# Nanobody mutations against a DUF488 family protein

Our target was a DUF488 family protein from a Solirubrobacterales bacterium: MDRIKTKRIYEEASPDDGLRVLVDRLWPRGVKKDRIDQWAKELAPSTELREEFHAHDFDFDEFRARYRVELEGKEDAMRALAAETDGTITLLYGLKDEKHNHAVILAGAMRDLAG

Our starting nanobody, numbered sequentially rather than by an antibody scheme, was: QVQLVESGGGSVQAGGSLRLSCAASGNTSTVLLMGWFRQAPGKEREGVAALRLVRGNTYYADSVKGRFTVSLDNAKNTVYLQMNSLKPEDTALYYCAAAGGGGRAYALLPSFYEYWGQGTQVTVSA

Every structure and binding effect you will meet here was computed, and none was measured.

## G100T

We began with G100T, in CDR3, and this variant was predicted to bind the target more strongly than our baseline, the starting nanobody. Gly100, with no side chain, had only grazed the target's Trp39. Threonine has both a methyl group and a hydroxyl, and it rested against that tryptophan while hydrogen-bonding to the target's Lys41. Those gains apparently outweighed a lost contact between the binder's Tyr106 and the target's Ala77. We carried G100T forward.

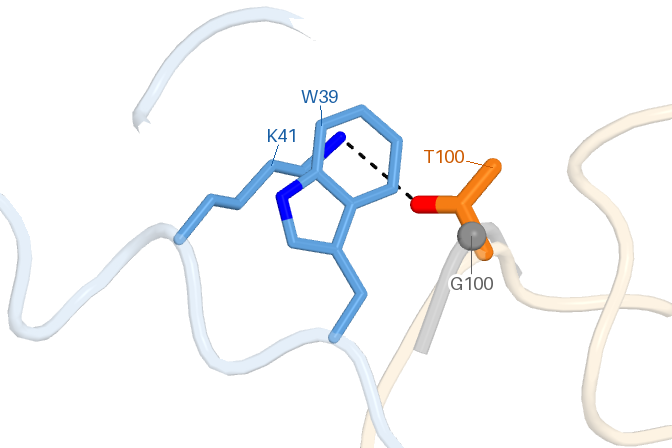
G100T beside the target's Trp39 and Lys41, with the old side chain in gray, the new one in orange and target residues in blue. These views use one predicted model apiece and draw its polar contacts as dashes; the text goes by what most predictions agree on, which may be fewer bonds.

## N57S/Y106H

In terms of predicted binding, N57S/Y106H made the nanobody superior to the baseline. Position 57, in CDR2, had no lasting contact with the target as either asparagine or serine. In CDR3, Tyr106 had leaned on the target's Ala80, whereas the smaller histidine only brushed the target's Gln38 and Glu42. These contacts offered no clear explanation, and we could not divide the credit between the mutations. Both joined G100T in the baseline.

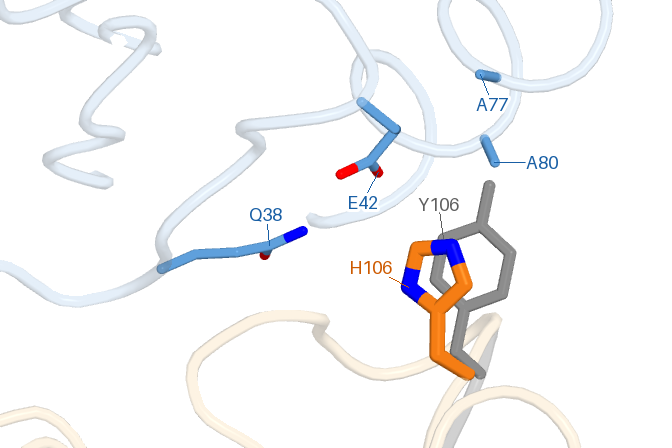
Y106H with the target's Gln38, Glu42, Ala77 and Ala80.

## R52N/R104H

With R52N/R104H, the modelled nanobody appeared to bind far less tightly. Consider what those arginines had been doing. Arg52, in CDR2, had hydrogen-bonded to the target's Gln38 and formed a salt bridge with its Glu84. Arg104, in CDR3, had made a backbone hydrogen bond to the same glutamate. The variant could not be placed reliably on the target. Removing positive charge beside an acidic residue was a plausible cause, although either mutation might have been responsible. We kept both arginines.

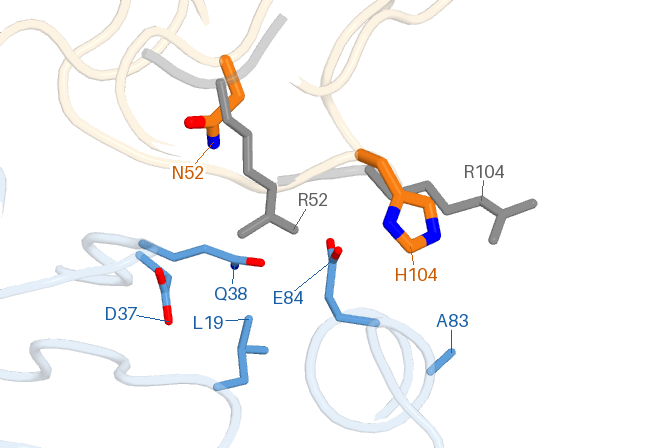
R52N/R104H with the target's Leu19, Asp37, Gln38, Ala83 and Glu84.

## R55N

The R55N variant was predicted to associate with the target much less readily than the baseline. Arg55, in CDR2, had formed a salt bridge with the target's Asp37, lain against its Leu19 and hydrogen-bonded to the backbone of its Gly18. Asparagine can donate hydrogen bonds too, but it is short and neutral, and no dependable binding geometry emerged. This site probably needed arginine's reach, its charge or both, so Arg55 stayed.

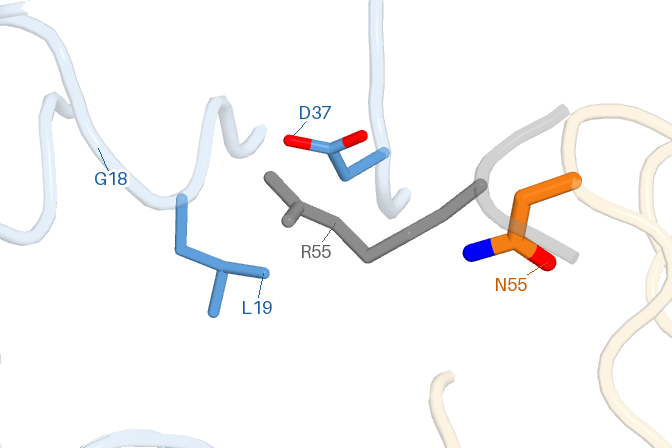
R55N with the target's Gly18, Leu19 and Asp37.

## G102N

Next came G102N, in CDR3, which was expected to bind far more weakly than the baseline. Gly102 had made only glancing contact with the target's Gln38 and Trp39, and with asparagine there, the complex became uncertain. Remember that glycine can matter without touching much: it fits tight spaces and allows backbone angles that other residues resist. Either property might have counted here, and we retained it.

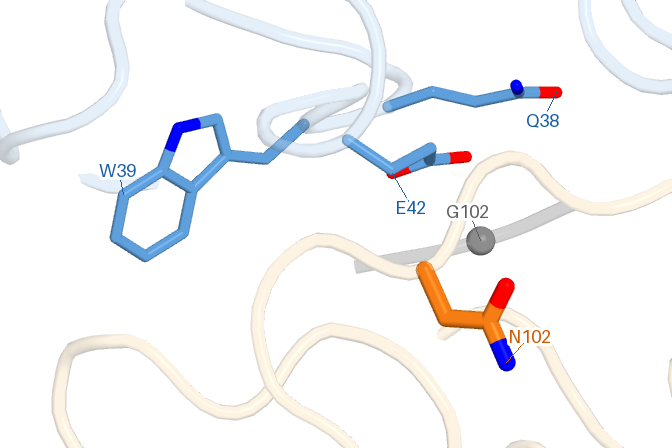
G102N with the target's Gln38, Trp39 and Glu42.

## T28V/G103D

In computed binding, T28V/G103D was far inferior to the baseline, and it had no convincing placement on the target. Thr28, in CDR1, had made a backbone hydrogen bond to the target's Lys33, which valine could in principle preserve. Gly103, in CDR3, had skimmed the target's Gln38 and Glu84. An aspartate there might have crowded the loop or repelled that glutamate, but we could not separate its effect from the valine's. Neither mutation was kept.

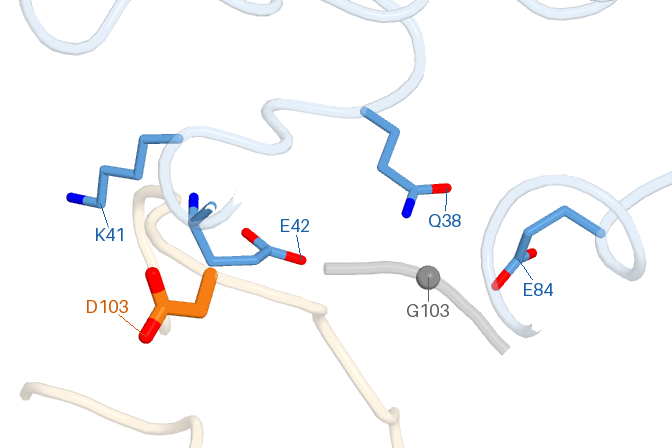
G103D, with the variant laid onto the earlier design's pose, near the target's Gln38, Lys41, Glu42 and Glu84.

## G102F/E114W

With G102F/E114W, both in CDR3, the nanobody was predicted to hold the target much less tightly. Gly102 had sat lightly against the target's Gln38 and Trp39, and Glu114 had only marginal contact with the target's Lys41. With aromatic rings at both positions, the binding arrangement was unresolved. The result fitted the idea, raised by G102N, that position 102 had little tolerance for a side chain, though the tryptophan could also have contributed. The baseline stood.

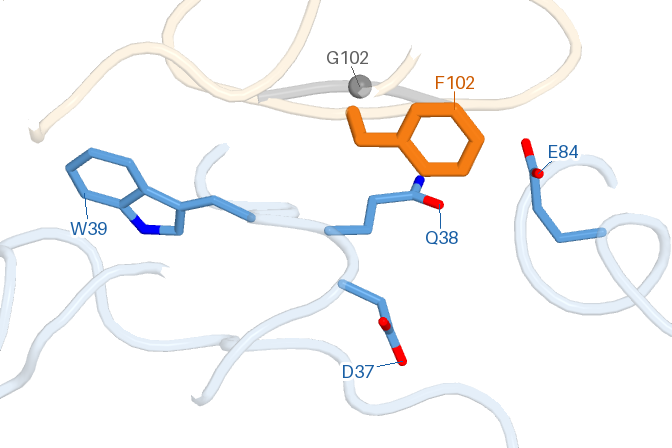
G102F, with the variant superimposed on the earlier design's pose, near the target's Asp37, Gln38, Trp39 and Glu84.

## L32Q

Turning to CDR1, the L32Q variant was expected to associate far less readily than the baseline. Leu32 had nestled among the target's Lys33, Gln38 and Trp39, where an aromatic ring and the carbon portions of polar side chains offered it a nonpolar surface. Glutamine has a different shape and an amide that needs hydrogen-bond partners. It presumably fitted that surface poorly, and no trustworthy complex was found. Leu32 remained.

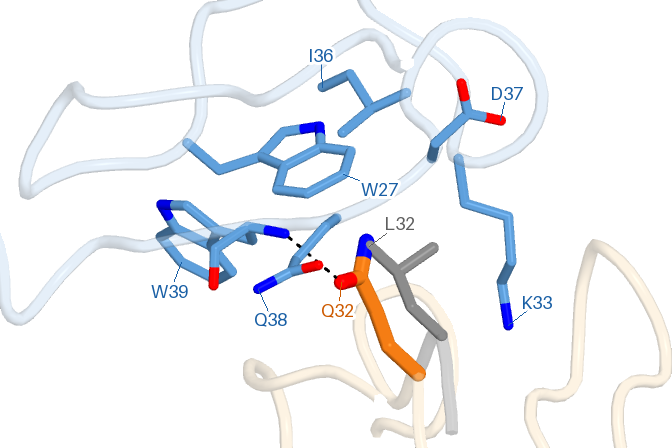
L32Q with the target's Trp27, Lys33, Ile36, Asp37, Gln38 and Trp39.

## V31Q

The V31Q variant, one position earlier in CDR1, seemed, as modelled, to bind much less strongly than the baseline. The binder's Val31 had made a backbone hydrogen bond to the target's Lys33, and with glutamine the nanobody's position on the target was in doubt. A backbone bond alone did not explain this dependence on the side chain. Perhaps the compact, branched valine helped to shape the loop. We left it in place.

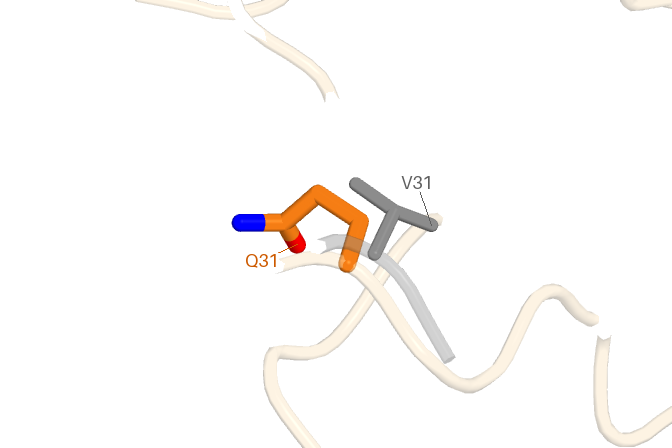
V31Q, with no target residue near enough to be drawn.

## R55S

For predicted binding, R55S left the nanobody well below the baseline. Serine is very short and carries no charge, so it could hardly reproduce this CDR2 arginine's interactions with the target's Gly18, Leu19 and Asp37. As with asparagine, we obtained no reliable complex. Polarity alone apparently did not suffice at this position, and we again kept Arg55.

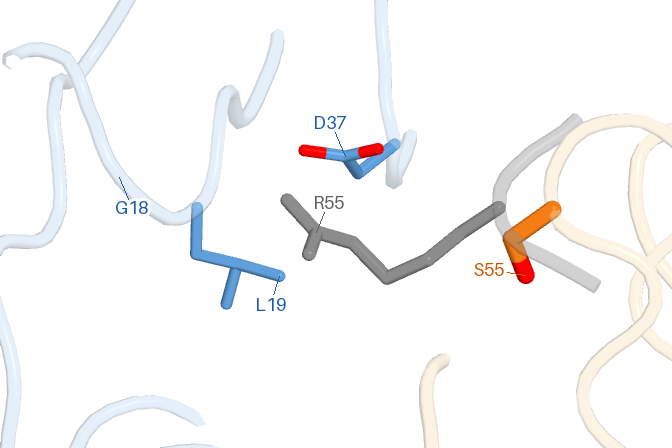
R55S with the target's Gly18, Leu19 and Asp37.

## R104H

With R104H on its own, the nanobody was computed to bind far less tightly. Notice that the histidine preserved the backbone hydrogen bond from this CDR3 position to the target's Glu84. What disappeared was elsewhere: the binder's Arg55 no longer rested on the target's Leu19. That hardly accounted for so large a drop, but histidine is mostly neutral, and attraction to the acidic target surface may have weakened. Since R104H was costly by itself, the earlier R52N/R104H result could not establish the importance of Arg52. We retained Arg104.

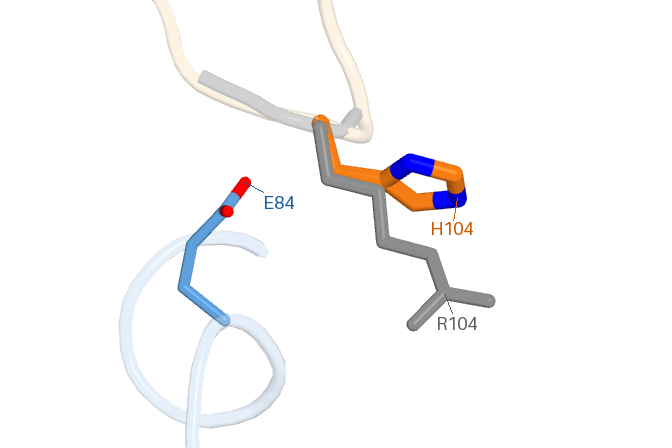
R104H beside the target's Glu84.

## T30W/V54E

The T30W/V54E variant was modelled as associating much less readily than the baseline, and its placement was unreliable. Thr30, in CDR1, had lain against the target's Trp27 and Trp39, while Val54, in CDR2, had contacted the target's Lys33 and Asp34. A tryptophan might have been too bulky for the first site, and a glutamate might have been repelled by Asp34 at the second. We could not tell which mattered, and took neither forward.

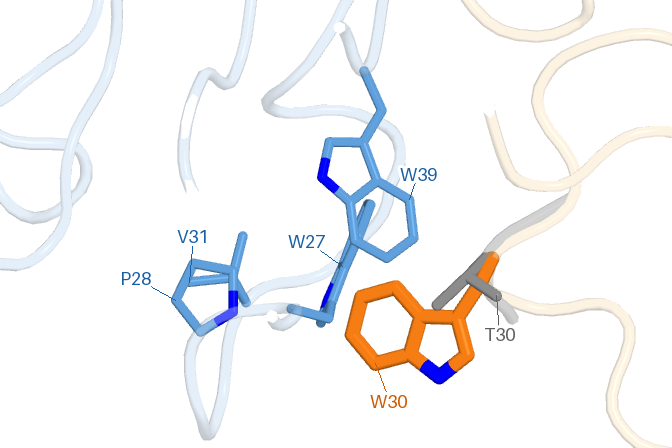
T30W, with the variant laid onto the earlier design's pose, near the target's Trp27, Pro28, Val31 and Trp39.

## E114D

The E114D variant, in CDR3, was predicted to bind less strongly than the baseline. Glu114 had formed a salt bridge with the target's Lys41 in the starting design, although by now it only just reached that lysine. Aspartate kept the negative charge but was shorter by a methylene group, and it had no persistent contact with the target. The extra reach was probably useful, so Glu114 stayed.

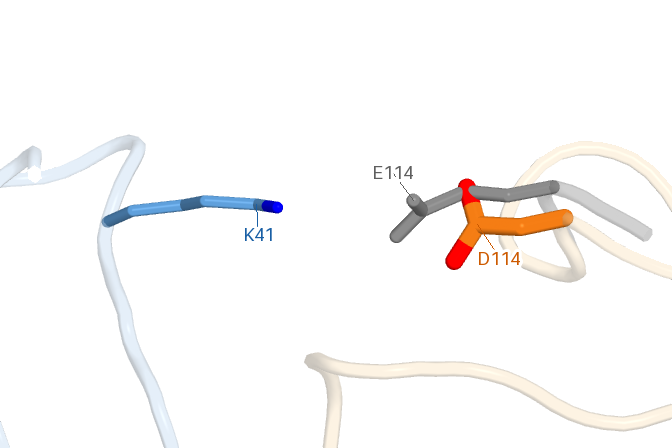
E114D with the target's Lys41.

## S29R/R55N

In terms of computed binding, S29R/R55N made the nanobody far inferior to the baseline. Ser29, in CDR1, had grazed the target's Trp27 and Lys33, so an arginine there brought positive charge toward a lysine. Meanwhile, R55N removed the side chain that had engaged the target's Gly18, Leu19 and Asp37. No credible arrangement emerged. Because R55N alone had behaved similarly, we learned only that S29R did not rescue it, and we set both aside.

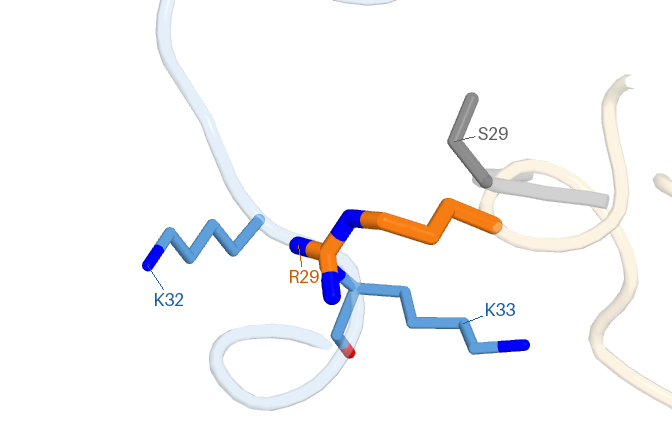
S29R, with the variant superimposed on the earlier design's pose, near the target's Lys32 and Lys33.

## T100V

With T100V, the nanobody was expected to bind less tightly. This was an informative comparison, because valine has nearly the shape of threonine, with a methyl in place of the hydroxyl. Val100 still sat against the target's Trp39, but the hydrogen bond to the target's Lys41 was gone. Together with G100T, this suggested that the hydroxyl contributed something beyond filling space in CDR3. We kept Thr100.

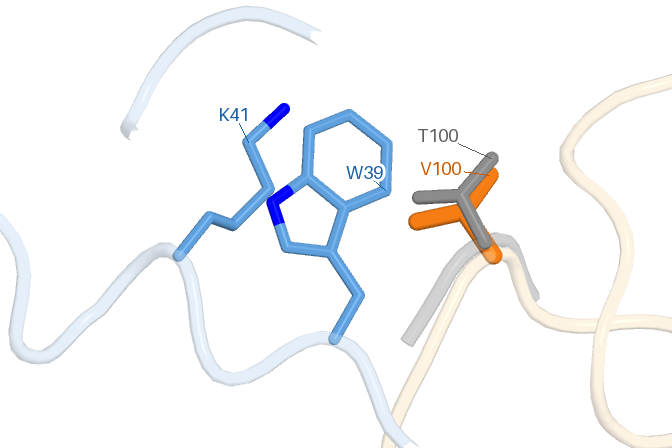
T100V with the target's Trp39 and Lys41.

## L32I

The L32I variant was predicted to associate far less readily than the baseline, with no well-defined position on the target. Isoleucine is as large and as hydrophobic as leucine, but it branches closer to the backbone. Hydrophobicity alone was therefore apparently not enough beside the target's Lys33, Gln38 and Trp39. Taking this with L32Q, we inferred that this CDR1 site depended on leucine's particular shape, and Leu32 stayed.

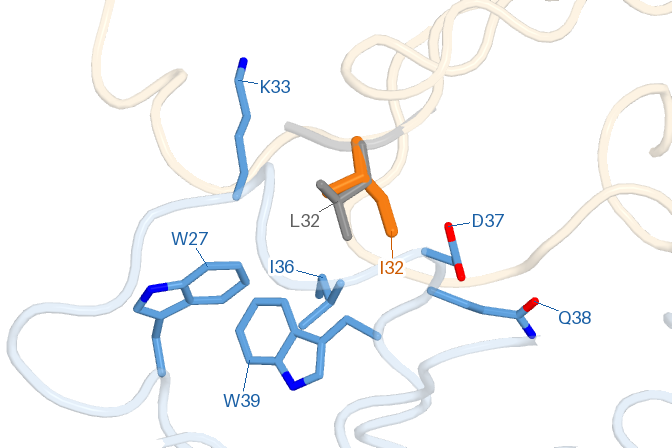
L32I with the target's Trp27, Lys33, Ile36, Asp37, Gln38 and Trp39.

## L108F

The L108F variant, in CDR3, seemed, as modelled, to bind the target far more strongly than the baseline. Yet neither leucine nor phenylalanine made sustained contact with the target, so direct contacts did not explain the gain. The larger aromatic side chain may have steadied CDR3 against the rest of the nanobody, though that was conjecture. We carried L108F forward.

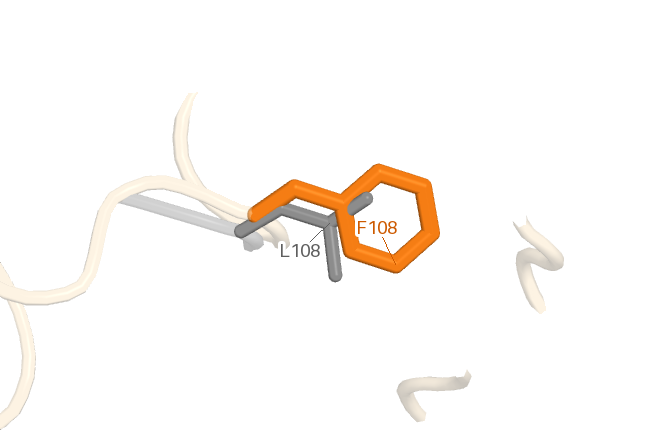
L108F, with no target residue close enough to be shown.

## What the predictions favored

The best design overall was N57S/G100T/Y106H/L108F. It was predicted to bind far better than the starting nanobody, with a confidently modelled interface.

Its sequence was: QVQLVESGGGSVQAGGSLRLSCAASGNTSTVLLMGWFRQAPGKEREGVAALRLVRGSTYYADSVKGRFTVSLDNAKNTVYLQMNSLKPEDTALYYCAAATGGGRAHAFLPSFYEYWGQGTQVTVSA

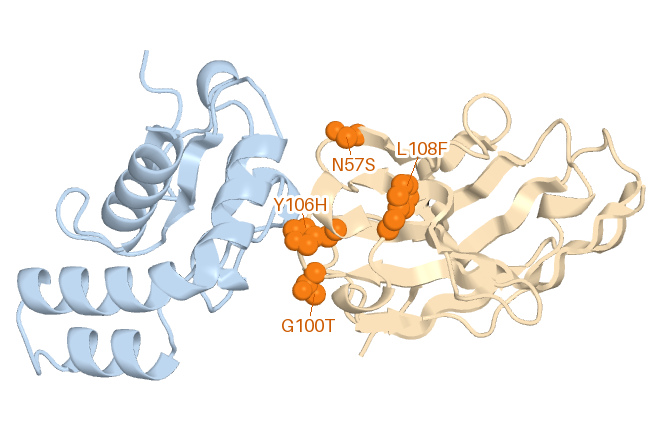
The whole final complex, with the target in pale blue, the binder in pale orange and the side chains that differ from the start as orange spheres.

So what did this target want from a binder? Around the target's Lys33, Gln38 and Trp39, the predictions favored a closely fitted CDR1, with leucine at binder position 32 and valine at 31. The binder's Thr28 and Val31 made backbone hydrogen bonds to Lys33, while its Thr30 rested on the target's Trp27. Beside the target's Trp39 and Lys41, the preference was for threonine at binder position 100, offering both a nonpolar surface and a hydroxyl.

Near the target's acidic residues, the predictions favored long, positively charged side chains. The binder's Arg55 paired with Asp37, and its Arg104 hydrogen-bonded to the target's Ala83 and Glu84. The binder's Arg52 also formed a salt bridge with Glu84, and its Val54 contacted the target's Lys33 and Asp34, although neither was tested alone.

At the binder's margins, the predictions favored glycine at 102, glutamate over aspartate at 114, phenylalanine at 108, and Ser57 and His106 as a pair. They argued against trading Arg55 or Arg104 for shorter, neutral residues, adding bulk at 102, or assuming that a similar side chain would do at 32 or 100.